# Side-chain changes in a nanobody against an EthD family reductase

The binder covers a mostly helical surface of an EthD family reductase from Mycobacteriales, with smaller contributions from strand and loop residues. The patch is rich in alanine, interspersed with larger hydrophobic side chains and several charged ones. The binder is a nanobody (VHH) of 120 residues. All structures and binding effects are computed, not measured.

Target sequence: MFKAIALLTRRADLTREQFIEYYETRHAPLITSLLPPFREYRRNFLEHDDRLAGPDAPAADFDVVSEFVFDDRAGYEAMLAAYAVPDTARRIAADEENFVDRTRTRMYVVETRSTDTGA

Starting binder sequence: QVQLVESGGGLVQAGGSLRLSCAASGFTDGFTLMAWFRRAPGKEREFVAYIVWGGDLTEYTDSVKGRFTISRDHAKNTVSLQMNSLRPEDTAVYYCAKIDLPYFRPTEYWGQGTRVTVSA

Residues are numbered sequentially along each chain, not by an antibody scheme. Each variant is made from, and compared with, the parent sequence, meaning the best design up to that point.

## L101F

The L101F variant is classified as reducing predicted affinity. In the parent sequence, Leu101 of CDR3 rests against target Leu80 and Tyr83. Phenylalanine is also hydrophobic, but the variant has no reliable modelled pose. A flat, rigid ring may fit these neighbours less well than a branched chain.

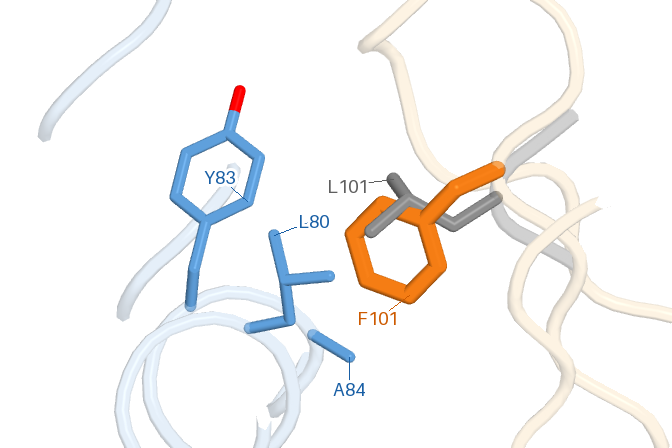
Binder change L101F beside target Leu80, Tyr83 and Ala84, with the old side chain in gray, the new one in orange and target residues in blue. In every panel, a dashed line is a polar contact in that particular model; only those that persist from model to model count as bonds in the text.

## L33N

Carrying L33N, the binder is predicted to interact far more weakly than the parent sequence. Leu33 of CDR1 covers target Ala81 and Ala84, whose methyl groups offer no hydrogen-bond partner for an amide. The variant cannot be placed with confidence, so the loss of nonpolar packing is an inferred cause.

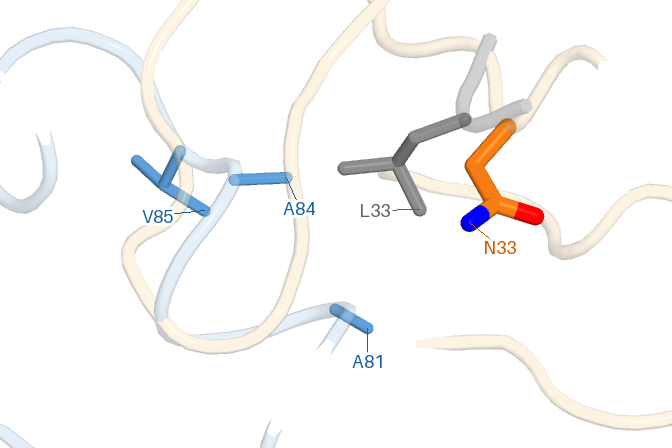
L33N, overlaid on the parent pose, with target Ala81, Ala84 and Val85.

## L57K

Following L57K, the target is expected to be bound less well than by the parent sequence. Leu57 of CDR2 lies against target Ala78, and the lysine variant has no dependable pose. A flexible, charged side chain is probably a poorer cover for this small nonpolar spot.

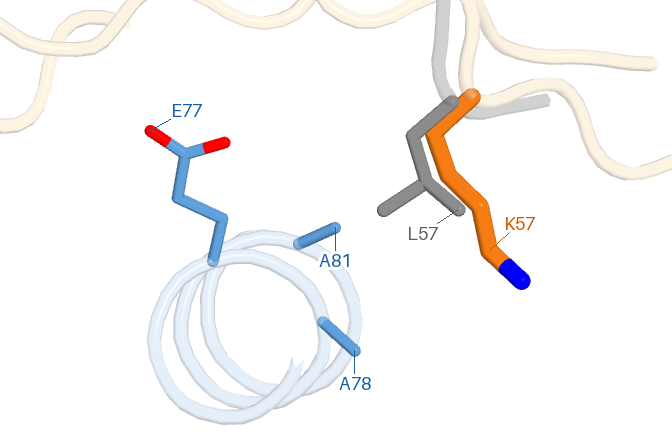
L57K with target Glu77, Ala78 and Ala81.

## L33Y

The prediction classes L33Y as strongly affinity-reducing. Tyrosine puts a large phenolic ring where binder Leu33 meets target Ala81 and Ala84, and the binding geometry becomes uncertain. Alanines let a partner approach the helix closely, which may leave too little room for the ring.

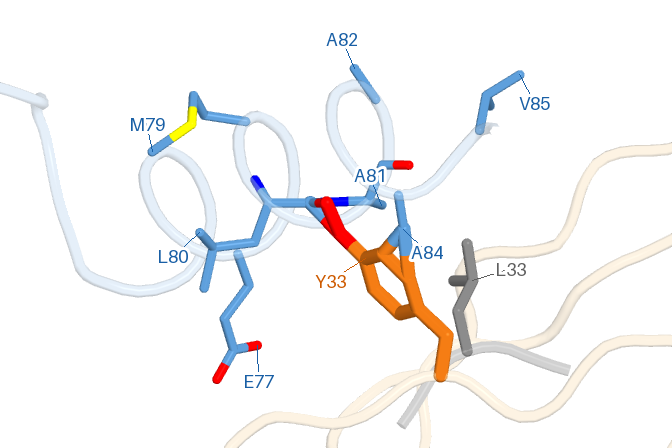
L33Y with nearby target residues, including Leu80, Ala81, Ala84 and Val85.

## Y50W

With Y50W, the modelled interaction is much weaker than that of the parent sequence. Tyr50 of CDR2 sits against target Ala81 and Val85. No trustworthy pose emerges with tryptophan, whose broader ring system may be hard to accommodate there.

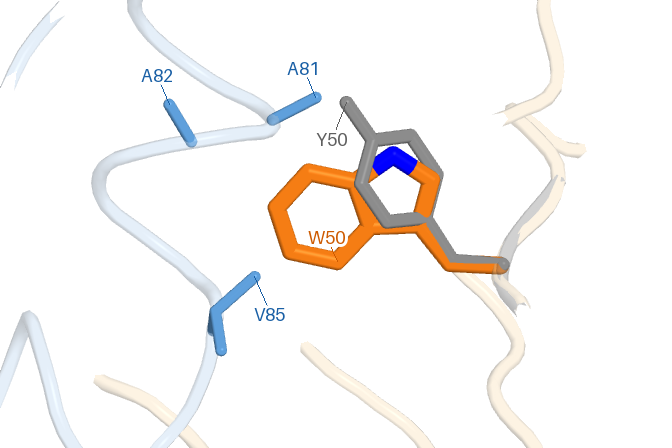
Y50W, superimposed on the parent pose, with target Ala81, Ala82 and Val85.

## L101W

After L101W, the target is predicted to be bound far less well. The contacts of binder Leu101 with target Leu80 and Tyr83 give way to an unresolved arrangement. Tryptophan costs more than phenylalanine does, which suggests a limit on bulk at this position.

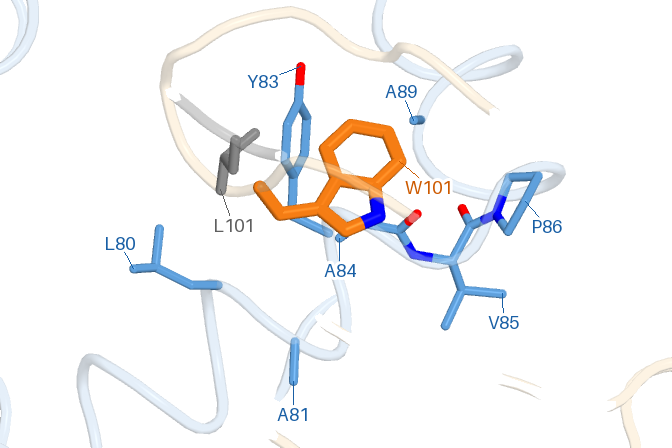
L101W, overlaid on the parent pose, with target residues including Leu80, Tyr83 and Ala84.

## F31V

F31V falls among the changes that lower computed affinity. Phe31 of CDR1 spans target Glu77, Leu80 and Ala81, about one turn of helix. Valine is probably too short to cover the same stretch, although its contacts cannot be assigned reliably.

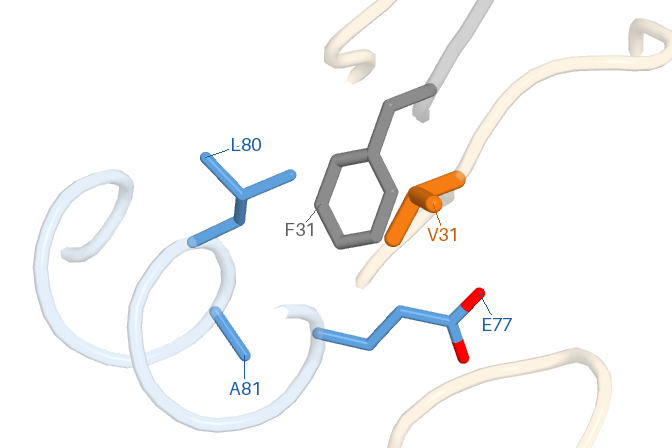
F31V with target Glu77, Leu80 and Ala81.

## I99Y

A binder carrying I99Y forms a far weaker predicted interaction than the parent sequence. Ile99 of CDR3 touches target Ala84 and Pro86, where the helix runs into a loop. The variant has no well-defined pose, and one possible reason is that the longer aromatic side chain holds the surfaces apart.

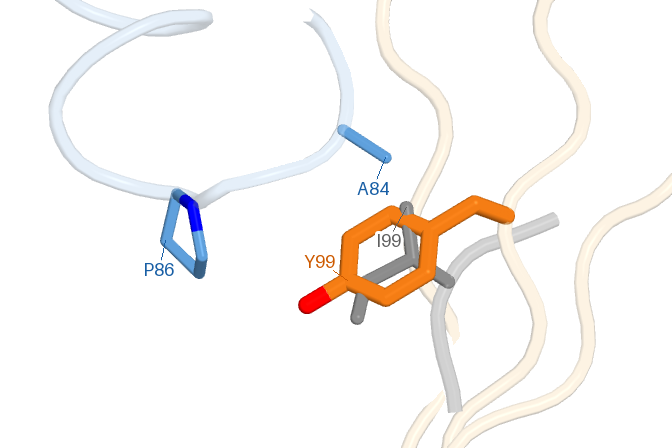
I99Y with target Ala84 and Pro86.

## L33F

Following L33F, much poorer binding is expected. The ring replaces binder Leu33 opposite target Ala81 and Ala84, and the complex is not modelled with confidence. Phenylalanine lacks the hydroxyl of tyrosine yet also incurs a large penalty, so ring size or shape is the likelier problem for both.

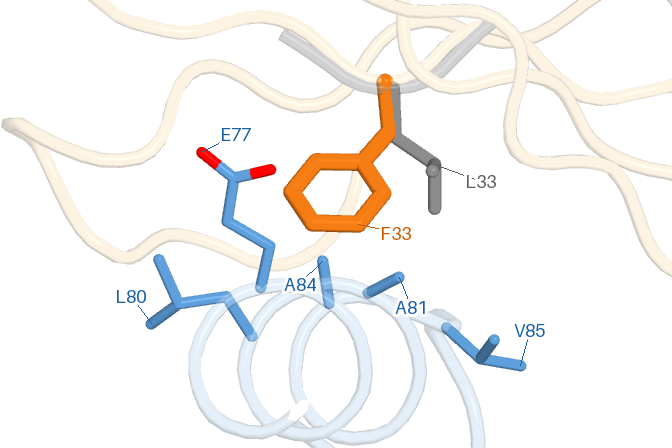
L33F, superimposed on the parent pose, with target residues including Ala81, Ala84 and Val85.

## F31Y

F31Y is classified as affinity-reducing in the prediction. It adds only a hydroxyl to the binder ring that lies across target Glu77, Leu80 and Ala81. That polar tip may be poorly accommodated, but the pose is too uncertain to show how.

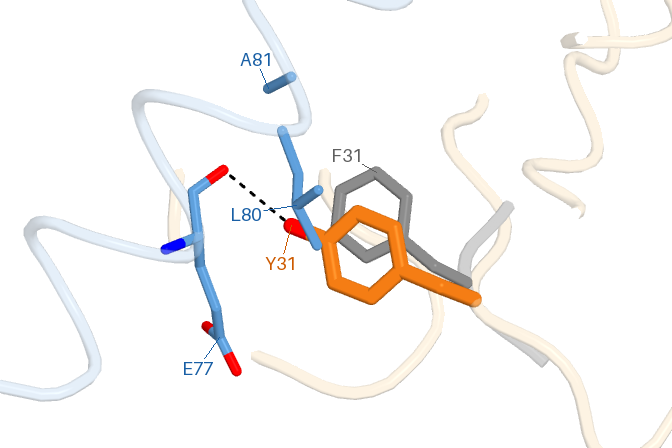
F31Y with target Glu77, Leu80 and Ala81.

## Y50R

Carrying Y50R, the binder has a weaker computed interaction than the parent sequence. Arginine brings a positive charge to the site where binder Tyr50 meets target Ala81 and Val85, neither of which can balance it. No clear pose results, though flexibility might explain why arginine costs less than tryptophan. The starting design remains the parent sequence.

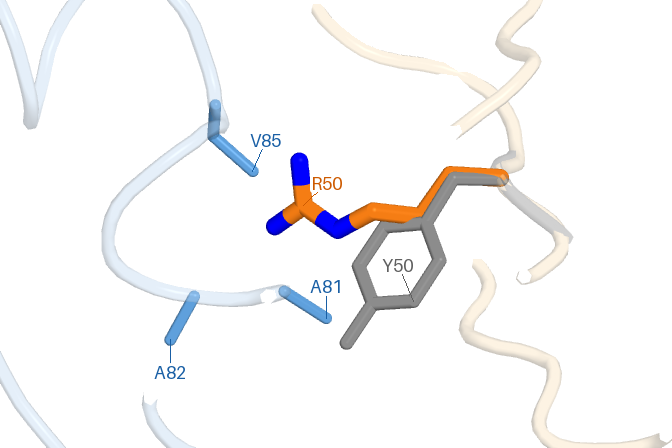
Y50R, overlaid on the parent pose, with target Ala81, Ala82 and Val85.

## R105D

Following R105D, the target is predicted to be bound better than by the parent sequence. Arg105 of CDR3 places a positive charge close to target Arg102, whereas Asp105 forms a salt bridge with that residue. Exchanging repulsion for attraction plausibly accounts for the gain. This variant becomes the parent sequence.

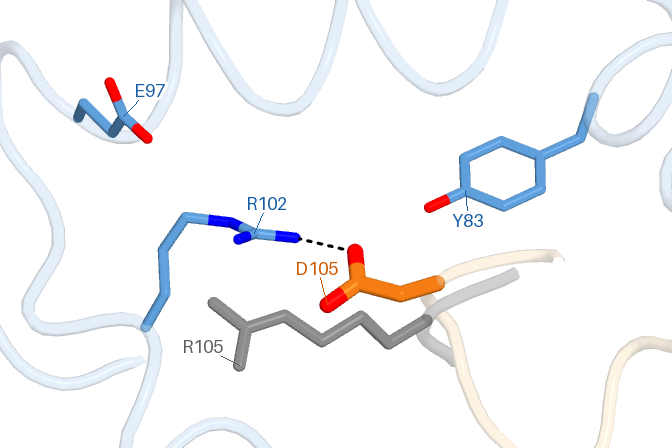
R105D with target Tyr83, Glu97 and Arg102.

## G54D

G54D is classed as roughly neutral for predicted affinity. Neither glycine nor aspartate at this CDR2 position makes a persistent contact with the target, consistent with the lack of effect. Elsewhere, binder Glu108 comes near the similarly charged target Asp87, with no evident net cost. The change is not carried forward.

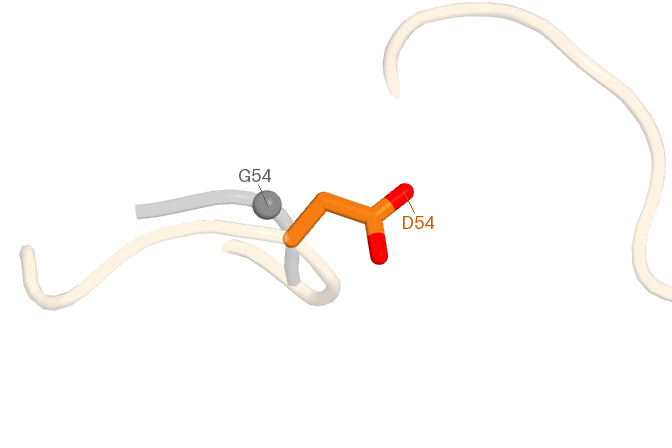
G54D, with no target residue near enough to be drawn.

## I99E

With I99E, the binder's predicted interaction is far weaker than that of the parent sequence. Binder Ile99 meets target Ala84 and Pro86 in the starting design, while the glutamate variant cannot be positioned reliably. Burying a carboxylate there would probably be costly. Together with I99Y, this suggests a need for a compact, nonpolar side chain.

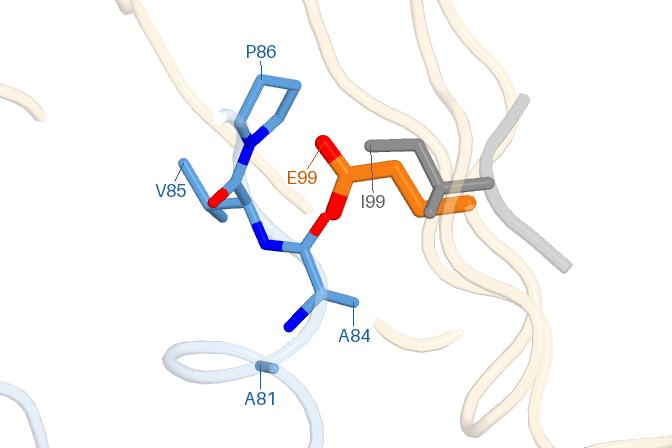
I99E, superimposed on the parent pose, with target Ala81, Ala84, Val85 and Pro86.

## L101V

After L101V, the target is expected to be held less tightly. Binder Leu101 reaches target Leu80 and Tyr83, but the shorter valine only grazes Ala84. Since both aromatic replacements also fare worse, leucine appears to offer enough reach without excess bulk.

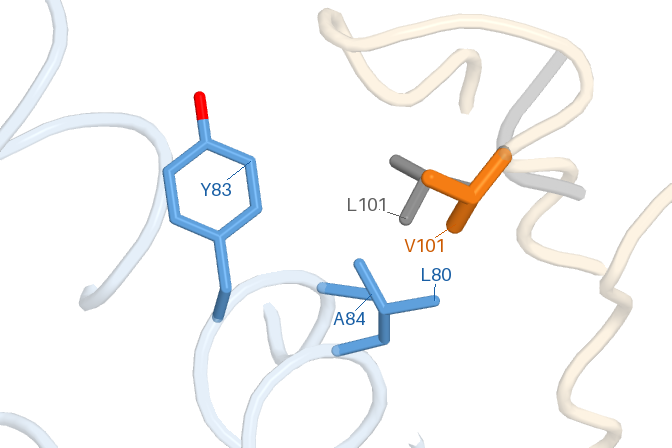
L101V with target Leu80, Tyr83 and Ala84.

## L33A

The L33A variant is classified as lowering modelled affinity. In the current parent sequence, binder Leu33 contacts target Ala81, and alanine keeps no consistent contact. Binder Phe104 gains a contact with target Arg106, while the salt bridge from binder Glu108 to target Arg90 is lost. The penalty is milder than those of asparagine and the aromatics on the earlier parent, so a gap may be easier to tolerate than polarity or bulk.

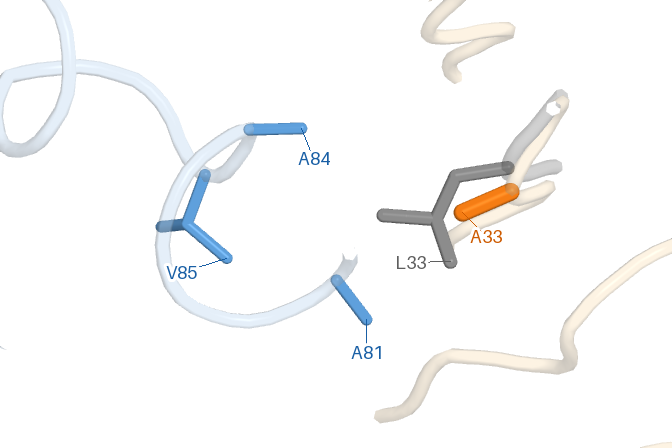
L33A with target Ala81, Ala84 and Val85.

## Y103G

Carrying Y103G, the binder forms a stronger predicted interaction than the parent sequence. Neither residue at this CDR3 position touches the target consistently, so direct contacts do not explain the result. Binder Pro106 does gain a contact with target Ala84, and glycine may allow the loop to settle more favorably. The change joins R105D in the parent sequence.

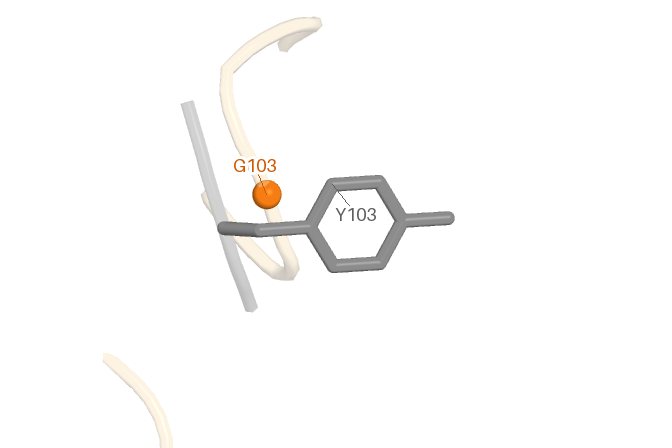
Y103G, with no target residue close enough to be shown.

## P106L

Following P106L, the target is predicted to be bound far less well. Pro106 of CDR3 rests on target Ala84 and Ala89. Leucine keeps both contacts and adds target Pro86, while binder Phe31 loses its contact with target Glu77. The local contacts alone do not explain so large a drop. Proline may hold the loop in a useful shape, or leucine may displace the binder.

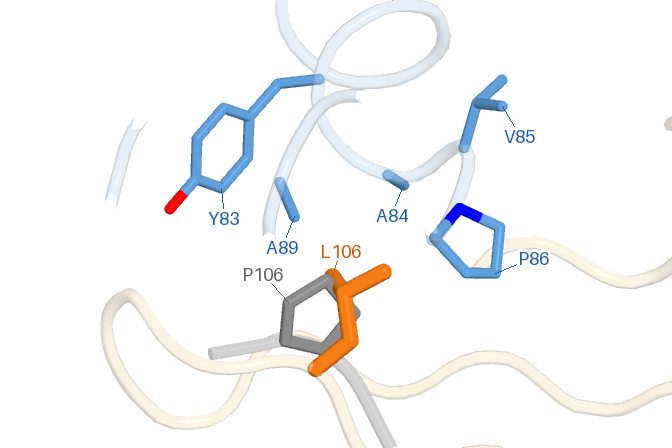
P106L with target Tyr83, Ala84, Val85, Pro86 and Ala89.

## D105L

D105L is classed as strongly reducing predicted affinity. Leucine cannot form the salt bridge that binder Asp105 makes with target Arg102, and the variant yields no dependable pose. Aspartate outperforms both arginine and leucine, which suggests that the negative charge itself contributes, beyond relieving repulsion. The parent sequence keeps Asp105.

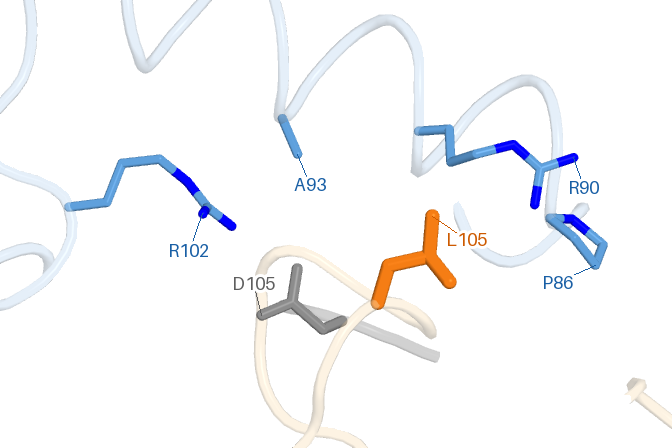
D105L with target Pro86, Arg90, Ala93 and Arg102.

## The design with Y103G and R105D

The best design of the series carries Y103G and R105D. It ranks far above the starting design in predicted binding, and its interface is modelled with moderate confidence.

Final binder sequence: QVQLVESGGGLVQAGGSLRLSCAASGFTDGFTLMAWFRRAPGKEREFVAYIVWGGDLTEYTDSVKGRFTISRDHAKNTVSLQMNSLRPEDTAVYYCAKIDLPGFDPTEYWGQGTRVTVSA

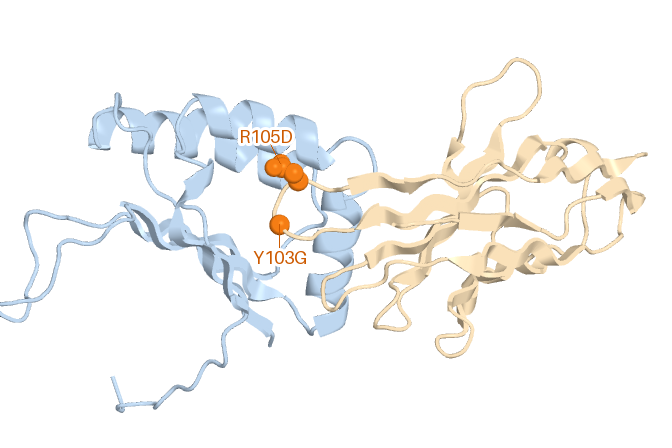
The whole final complex, with the target in pale blue, the binder in pale orange and the changes Y103G and R105D as orange spheres.

## What the predictions favor on this target

The predictions favor closely fitted, largely nonpolar side chains along the target's alanine-rich helix. In the final model, binder Phe31 covers target Glu77, Leu80 and Ala81, and binder Leu33 and Tyr50 converge on that same alanine. Binder Leu57 lies on target Glu77 and Ala78, and binder Leu101 on target Leu80 and Tyr83. Among the residues tried, the binder does best with phenylalanine at 31, tyrosine at 50 and leucine at 33, 57 and 101. Isoleucine is preferred at 99, although it has no persistent contact in the final model.

Further along CDR3, the predictions favor aspartate at 105 opposite target Arg102, proline at 106 against target Ala84 and Ala89, and glycine over tyrosine at 103, perhaps for its effect on loop shape. Binder Phe104 makes a backbone hydrogen bond to target Tyr83 and rests against target Thr105 and Met107, but no variant tests it.

The changes to avoid most, by predicted affinity, are aromatic rings at binder positions 33 and 99, tryptophan at 50 or 101, asparagine at 33, glutamate at 99, and leucine at 105 or 106. Smaller but clear penalties follow shorter side chains at 31, 33 or 101, tyrosine at 31, phenylalanine at 101, and positive charge at 50 or 57. Overall, the models favor a binder that matches the nonpolar patch in size and shape and presents a negative charge to target Arg102.